Student: A phenylalanine stands out among the loops at this site on ribosomal RNA small subunit methyltransferase E from Bacteroidota. How does a 79-residue minibinder meet it?

The target is: MQLFFLPHLNPEAIQAQKIEFTFDENESRHIAKSMRLKPGDVLNITDGAGFLYKGVIEEADQRQTRVWISEPHADKRLLTNKLHIAIAPTKNPDRIEWFVEKATEMGVDEISLLSCEHSERSRLKTERLERIAIAALKQSGRSRLPLLHETVDFERFLQQKYAGEKYIAWCETDVEEHLLHKIKKGTDVIVLIGPEGDFSKEEADAAIAAGYQPVSLGRFTLRTETAGLTACMLFHQANLE

The starting binder is: SKMTKEEIKKKNEELIKEYKALLEELIKLLKMKARLVKQLKEKIKNGEDTELVKSLIRWAEYKMRSAQIKMEAAANDIQ

Predicted structure:
């Protein structure tokens, strides 16, 4: 069964009373013609905010497919603690796009884009990154879409309060603790990932002064997008049951 | 990417409209969360199952965080 993404559903309202929904023409044609679904067939639906729903086809029409939406339930597979990756954009946008796709698949709650001293100045279009995240959510069957932030200056980002565990991945030779050994199960985590030229010493010192702990991701320098995904994997590894 | 004075004014008006709509949504979500927190306390007191109410609170918090992020983006774009 394919997962459909309908972000405007209200699970409390639907718990009280099922609703009828009409898909747009593109989705309607996909359901009726490509998937060849029929009245009575069931769809899996998410709102992208952690709920799943049952959709029952009332009419499969290439222009106006109608479904009844009912039975909201929370996705119990989701962790309650949160991962936030704040990452410098890459020169080649394909790399940051790959990160968003794979981090969505693996599970991430927020993604911030950092403008650092050594990072590229061009703005990434968050609309495209959001479309990539939605596609990854639908393919992976996840029910919570990462929240994407607009690009923010590194220093301004550090002024934001964060109550969870705060880490900065930095390649300086004096950084001895690996992130693997620092992440605690069940806590909120934010990890700062630098550009290809790494964080400057001034940036790292500012982050440390703001309460970020410097950590290593290994003995070898990783590309920015690889470092970001490594942090995601380590978070999930620490939260294994 | 040079905008005229009139284009800037029109864009600012659209951003202000978006900000106000997001604020109204945030207020509705705050009211929903407050009601759900009260229900959660009552269910705890009565020994009732709390999992749905907890899940709805987390859903509301997600939607509130989403609205806040969009409000910040709109506010930052106003010239």
């Amino acid at each position: 069964m394919q997962l459909f993404f309908l972000p405007h559903l209200n699970p409390e309202a639907i718990q009280a009373q099922k609703i009828e929904f009409t898909f747009d023409e593109n989705e309607s044609r996909h359901i009726a013609k490509s998937m060849r679904l029929k009245p009575g067939d069931v769809l899996n639906i998410t709102d992208g905010a952690g709920f799943l729903y049952k959709g029952v086809i009332e009419e499969a029409d290439q222009r106006q497919t109608r479904v009844w939406i009912s039975e909201p339930h929370a996705d119990k597979r989701l962790l309650t603690n949160k991962l936030h990756i704040a990452i410098a954009p890459t020169k080649n946008p394909d790399r940051i796009e790959w990160f968003v796709e794979k981090a969505t698949e693996m599970g991430v709650d927020e993604i911030s884009l950092l403008s650092c001293e050594h990072s590229e100045r061009s703005r990434l279009k968050t609309e495209r990154l959001e479309r990539i995240a939605i596609a990854a959510l639908k393919q992976s069957g996840r029910s919570r879409l990462p929240l994407l932030h607009e690009t923010v200056d590194f220093e301004r980002f550090l002024q934001q309060k964060y109550a969870g565990e705060k880490y900065i991945a930095w390649c300086e030779t004096d950084v001895e603790e690996h992130l693997l050994h620092k992440i605690k199960k069940g806590t909120d985590v934010i990890v700062l990932i630098g550009p290809e030229g790494d964080f400057s010493k001034e940036e790292a010192d500012a982050a440390i002064a703001a309460g970020y702990q410097p950590v290593s991701l290994g003995r070898f320098t990783l590309r920015t997008e690889t470092a970001g995904l490594t942090a995601c994997m380590l978070f999930h590894q620490a939260n294994l049951e | 990417s040079k905008m005229t004075k009139e284009e800037i004014k029109k864009k600012n008006e659209e951003l202000i409209k978006e900000y106000k709509a997001l604020l109204e949504e945030l207020i509705k979500l705050l009211k929903m969360k407050a009601r759900l927190v009260k229900q959660l306390k009552e269910k705890i007191k009565n020994g009732e199952d709390t999992e749905l109410v907890k899940s709805l609170i987390r859903w509301a918090e997600y939607k509130m965080r989403s609205a806040q992020i969009k409000m910040e983006a709109a506010a930052n774009d106003i010239q």

Tutor: That is the target's Phe51, and the binder's second helix lies against it, then continues past target Ala49 and Leu147 toward Glu150. The first helix reaches target Glu12. All structures and effects on binding here are computed, not measured. Each trial edits the baseline, meaning the best design so far.

Student: Trial 1 is Y62F/K63R. How does it fare?

Tutor: It ranks far worse, and cannot be placed reliably on the target. In the baseline, binder Tyr62 hydrogen-bonds to the backbone of target Gly48 and Leu145, and binder Lys63 to that of target Pro7. Phenylalanine lacks the hydroxyl, and arginine has a bulkier tip, so either edit could be responsible.

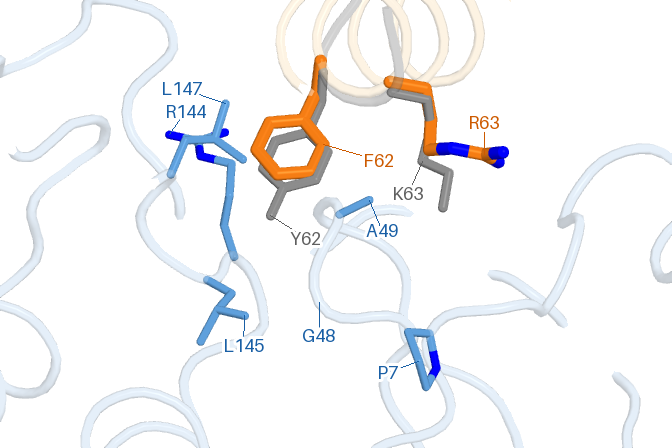
Y62F/K63R is laid onto the baseline pose near target Pro7, Gly48 and Leu145, with old side chains gray, new ones orange and target residues blue. Dashes in these pictures mark polar contacts in a single prediction; a bond that most other predictions lack is treated as absent in the text.

Student: What about S55N/R65K in trial 2?

Tutor: Predicted affinity decreases sharply, with no trustworthy placement. On the second helix, Ser55 rests against target Phe51, while Arg65 forms a salt bridge with target Glu110 and touches Leu147. Lysine keeps the charge, so charge loss is not the explanation, and the cause remains unclear.

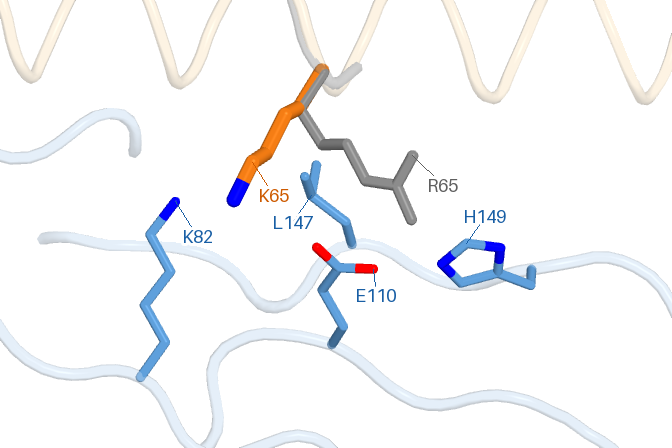
R65K is overlaid on the baseline pose beside target Glu110, Leu147 and His149.

Student: Trial 3 makes L36P/Y62T.

Tutor: The modelled interface deteriorates severely, leaving the binder's position uncertain. Leu36 only grazes target Glu12, but proline could distort the first helix. Threonine is probably too short to replace the Tyr62 ring against target Ala49, Arg144 and Leu147.

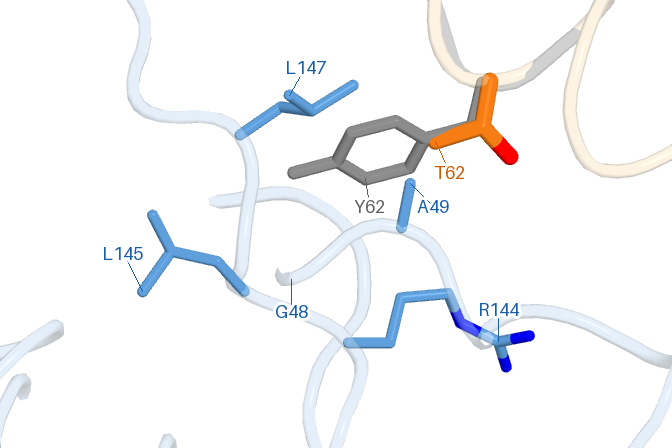
Y62T is superimposed on the baseline pose among target Gly48, Ala49, Arg144, Leu145 and Leu147.

Student: What does K41E/S55D do in trial 4?

Tutor: It ranks better and becomes the baseline. Position 41, on the first helix, has no stable target contact before or after. Asp55 keeps serine's contact with target Phe51, adds Ala74 and forms a salt bridge with Lys76. Binder Glu51 now pairs with that lysine too, while binder Leu52 leaves Phe51. Charge pairing plausibly explains the gain, though neither edit is tested alone.

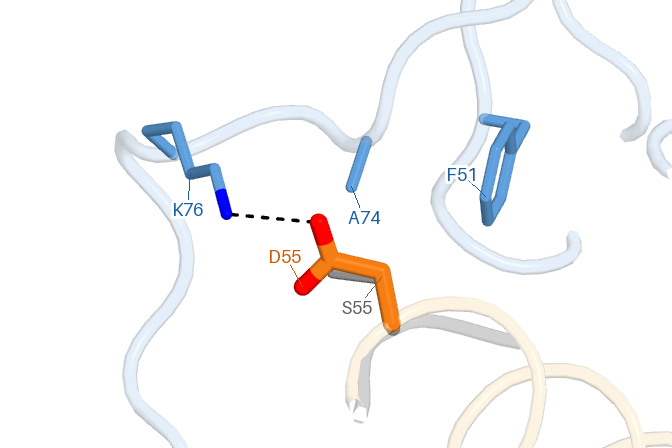
S55D is shown with target Phe51, Ala74 and Lys76.

Student: And trial 5, M32T/D77Q?

Tutor: It ranks about the same, so the baseline stays. Met32, on the first helix, lies against target Glu12, which the shorter threonine only brushes. Gln77, near the end of the second helix, removes a negative charge close to target Glu150 but makes little contact. The effects may be small or may cancel.

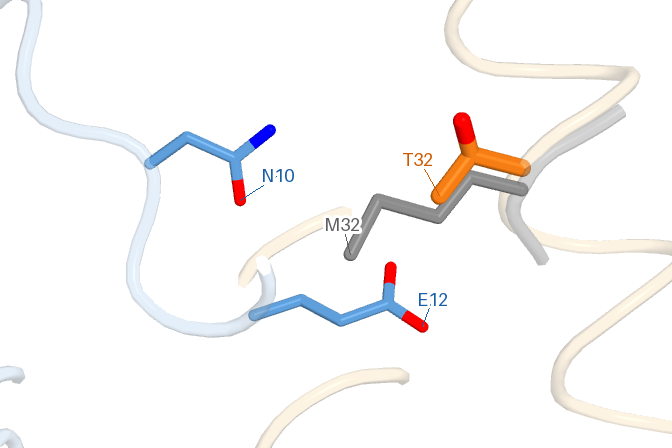
M32T appears beside target Asn10 and Glu12.

Student: Trial 6 tries L52Y/L56R.

Tutor: This variant is predicted to bind far more weakly, and has no dependable placement. Binder Leu52 touches target Gln15 in the baseline, and Leu56 nestles against target Pro11, Glu12 and Phe51. Both replacements are larger, and arginine brings charge to a mostly nonpolar patch, so crowding or poor chemistry may be involved.

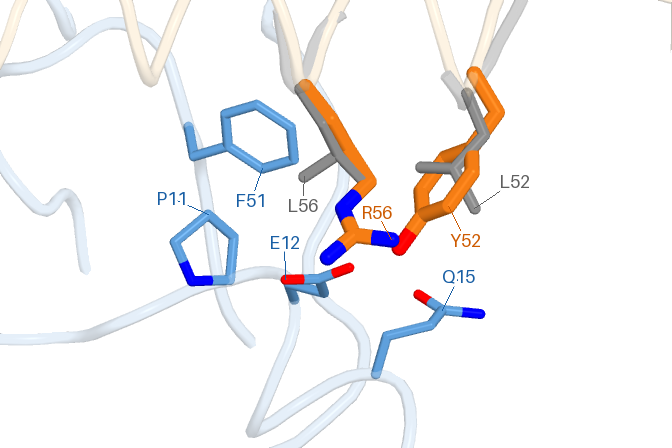
L52Y/L56R is laid onto the baseline pose near target Pro11, Glu12, Gln15 and Phe51.

Student: How does R35G/Y62Q turn out in trial 7?

Tutor: It ranks far worse, with no convincing bound arrangement. Glycine removes the salt bridge from binder Arg35 to target Glu12 and may loosen the first helix. Glutamine can hydrogen-bond, but lacks the reach and flat ring of Tyr62.

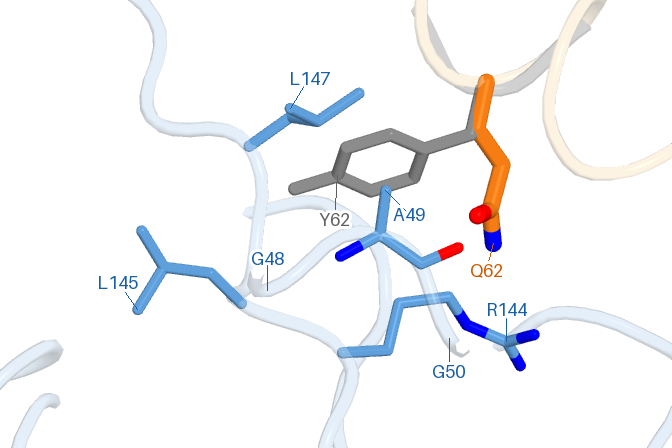
Y62Q is overlaid on the baseline pose near target Gly48, Ala49, Arg144 and Leu145.

Student: Trial 8 brings Q39N/K54Q.

Tutor: Predicted affinity increases greatly, and this becomes the baseline, carrying K41E/S55D along. Neither position 39 on the first helix nor 54 on the second contacts the target consistently, before or after. Binder Glu51 now lies against target Lys76 as well as pairing with its charge, but the contacts hardly explain so large a gain.

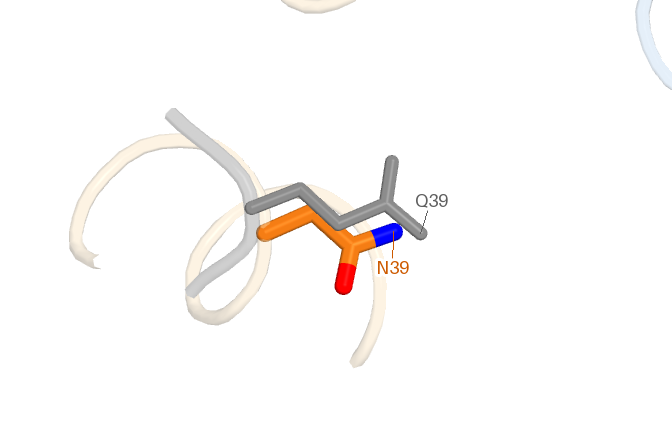
Q39N is shown with no target residue close enough to draw.

Student: What happens with G47P/L52W in trial 9?

Tutor: The modelled interface deteriorates badly. The binder shifts, Trp52 fails to keep leucine's contact with target Gln15, and binder Leu56 loses target Phe51. Position 47, in the loop between the helices, has no lasting target contact either way. A stiffer loop or the bulky tryptophan could cause the shift.

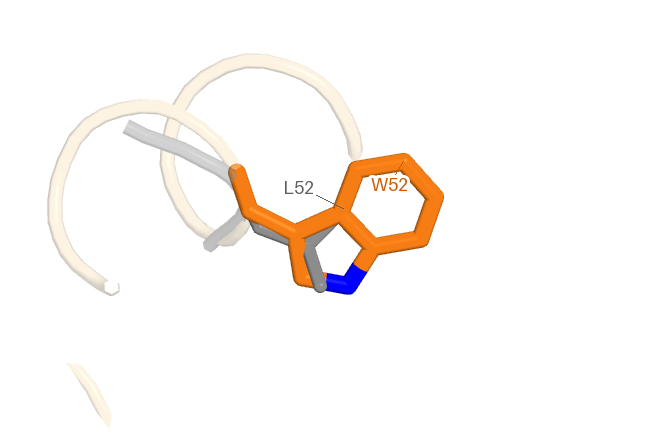
L52W is shown with the old binder laid onto the new pose and no target residue near enough to draw.

Student: Trial 10 is R35K/K63M.

Tutor: That pair is predicted to impair binding heavily, and the placement becomes unreliable. Lysine keeps the charge of Arg35 but may reach target Glu12 less well. Methionine's side chain cannot donate the hydrogen bond that Lys63 gives to the backbone of target Pro7.

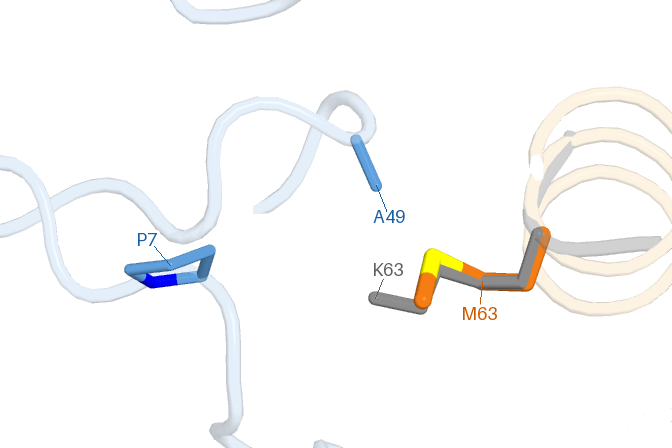
K63M is superimposed on the baseline pose beside target Pro7 and Ala49.

Student: And W59M/I69L in trial 11?

Tutor: It ranks far worse, without a credible placement. Binder Trp59 spreads over target Asn10, Pro11, Ala49 and Phe51 and hydrogen-bonds to Asp47. Methionine offers neither the broad ring nor its NH donor. That looks the likelier cause, although leucine also reshapes the contact Ile69 makes with target Leu147 and His149.

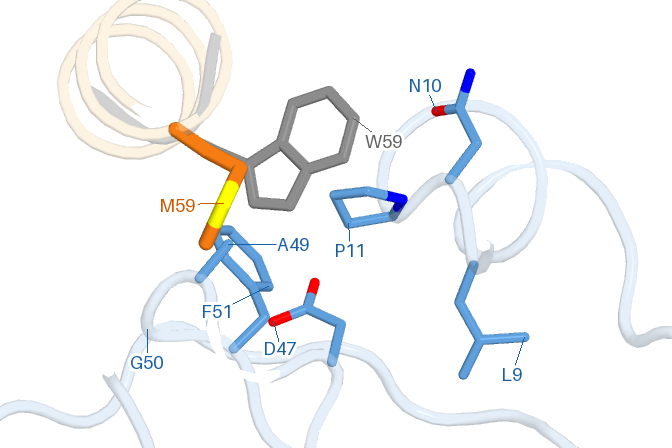
W59M is laid onto the baseline pose among target Asn10, Pro11, Asp47, Ala49 and Phe51.

Student: Trial 12 makes L56V/K70E.

Tutor: Predicted affinity decreases. Compared with leucine, Val56 loses target Pro11 and only skims Glu12 and Phe51, suggesting it is too short for the patch. Position 70, further along the second helix, has no regular target contact with either charge, though its reversal could still contribute.

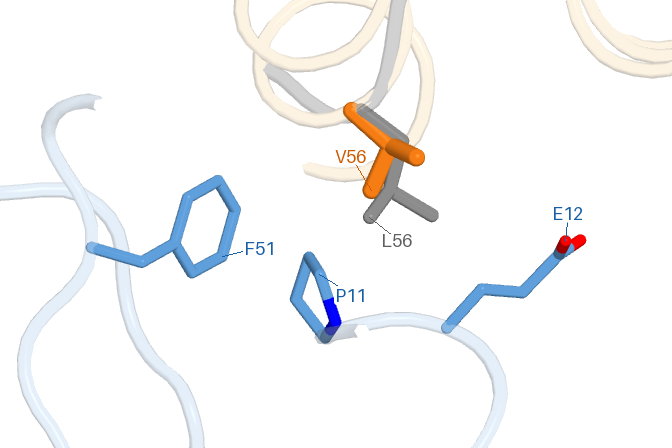
L56V appears with target Pro11, Glu12 and Phe51.

Student: What comes of R65M/D77Y in trial 13?

Tutor: The ranking is essentially unchanged, and the edits are not kept. Met65 retains target Leu147 but gives up the salt bridge to Glu110. Tyr77 replaces the like-charge approach to target Glu150 with a hydrogen bond, lies against Arg123 and bonds to its backbone. Binder Lys63 also gains target Ala49, and binder Lys70 pairs with target Glu130. These gains may offset the lost bridge.

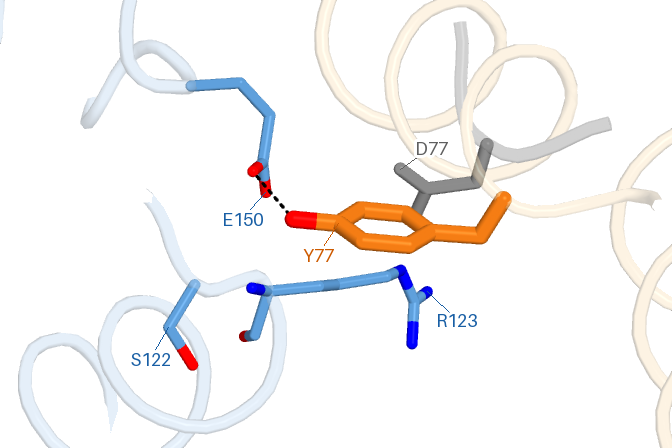
D77Y is shown with target Ser122, Arg123 and Glu150.

Student: Trial 14 combines L56F/K63M.

Tutor: It is predicted to bind much more weakly. Phe56 keeps leucine's partners and adds target Gln15, while Met63 loses the bond to target Pro7 and just brushes Ala49. Both variants with K63M fall steeply, which points toward that hydrogen bond, although an oversized Phe56 could also hurt.

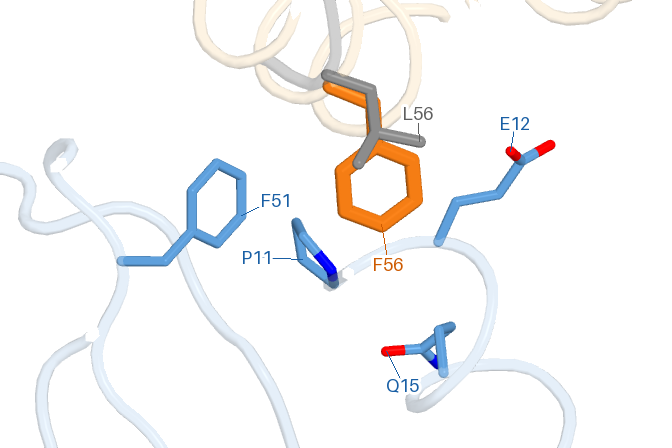
L56F is drawn beside target Pro11, Glu12, Gln15 and Phe51.

Student: How about L56I/Y62M in trial 15?

Tutor: It ranks far worse. Ile56 retains leucine's partners, and binder Leu52 regains target Phe51. Met62 still touches target Ala49 and Arg144, but loses Leu147 and the backbone bonds to Gly48 and Leu145. The visible losses are at position 62, suggesting that nonpolar bulk alone cannot replace tyrosine.

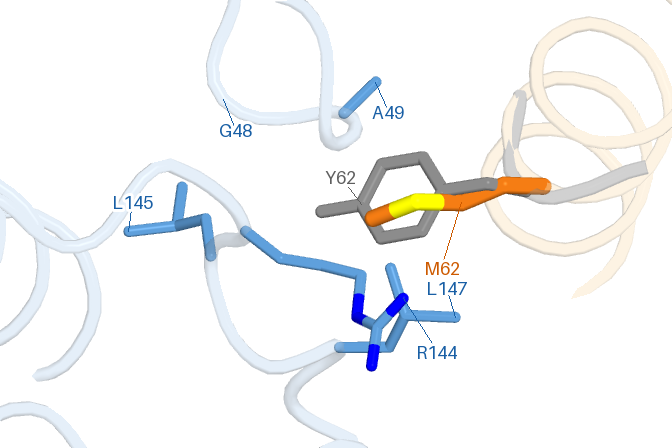
Y62M is shown among target Gly48, Ala49, Arg144, Leu145 and Leu147.

Student: Trial 16 pairs L56F/Y62F.

Tutor: The modelled interface deteriorates drastically, and no placement is dependable. Phe56 puts a larger side chain at target Pro11 and Phe51, while Phe62 keeps the ring without the hydroxyl. Every replacement tried for Tyr62 accompanies a large drop, consistent with a need for both ring and hydroxyl, though each comes with another edit.

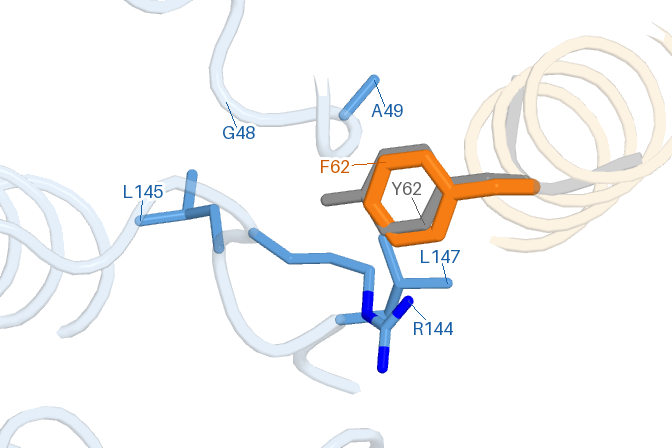
Y62F is overlaid on the baseline pose near target Gly48, Ala49, Arg144 and Leu145.

Student: And E51N/R58T in trial 17?

Tutor: Predicted affinity stays about level, so the baseline stands. On the second helix, Asn51 loses glutamate's contact and salt bridge with target Lys76, and Thr58 gives up arginine's faint touch on target Thr80. Binder Asp55 may be partner enough for that lysine.

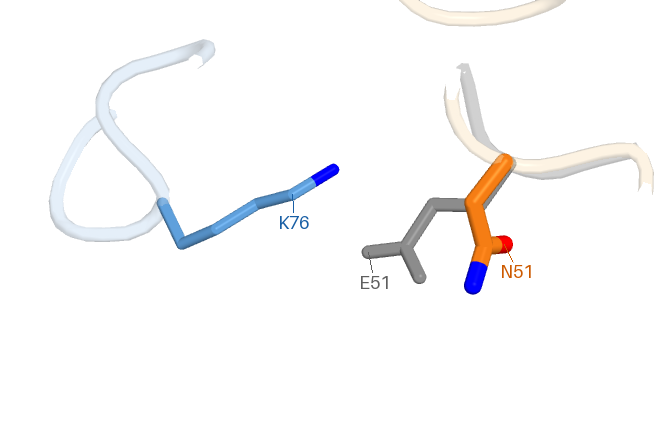
E51N appears beside target Lys76.

Student: Which design is best overall?

Tutor: The one from trial 8, carrying Q39N/K41E/K54Q/S55D. It ranks far better than the start, and its interface is predicted with confidence.

Its sequence is: SKMTKEEIKKKNEELIKEYKALLEELIKLLKMKARLVKNLEEKIKNGEDTELVQDLIRWAEYKMRSAQIKMEAAANDIQ

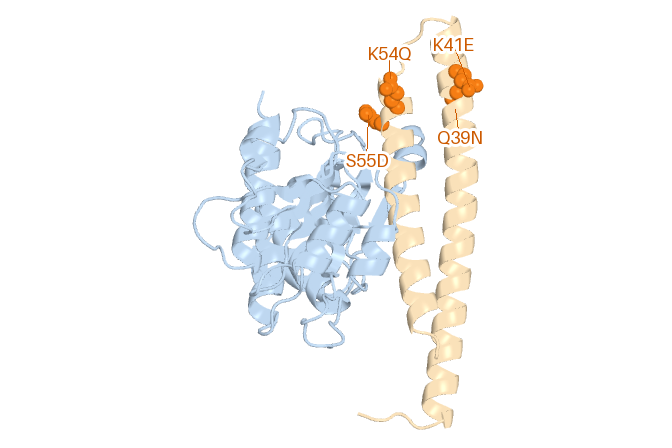
The final complex shows the target in pale blue and the binder in pale orange, with side chains that differ from the start as orange spheres.

Student: What does this target want from a binder?

Tutor: The predictions favor a helix with aromatic side chains that also hydrogen-bond: Trp59 against target Pro11 and Phe51, bonded to Asp47, and Tyr62 reaching the backbone of target Gly48 and Leu145. They favor leucine at binder position 56 for the Pro11 and Phe51 patch, Lys63 as a donor to target Pro7, and an acidic residue at 55 facing target Lys76. Binder Arg35, paired with target Glu12, and Ile69, against target Leu147 and His149, seem worth keeping, as do Asn39, Glu41 and Gln54, whose roles are unexplained.

Binder positions 32, 51, 58 and 77 look more tolerant, and the bridge from Arg65 may be tradable for other contacts. The predictions argue against large aromatics at 52, shrinking, enlarging or charging 56, losing the rings or donors at 59, 62 and 63, and placing proline or glycine in the first helix or proline in the loop. Since the edits come in pairs, each single-position preference remains an inference.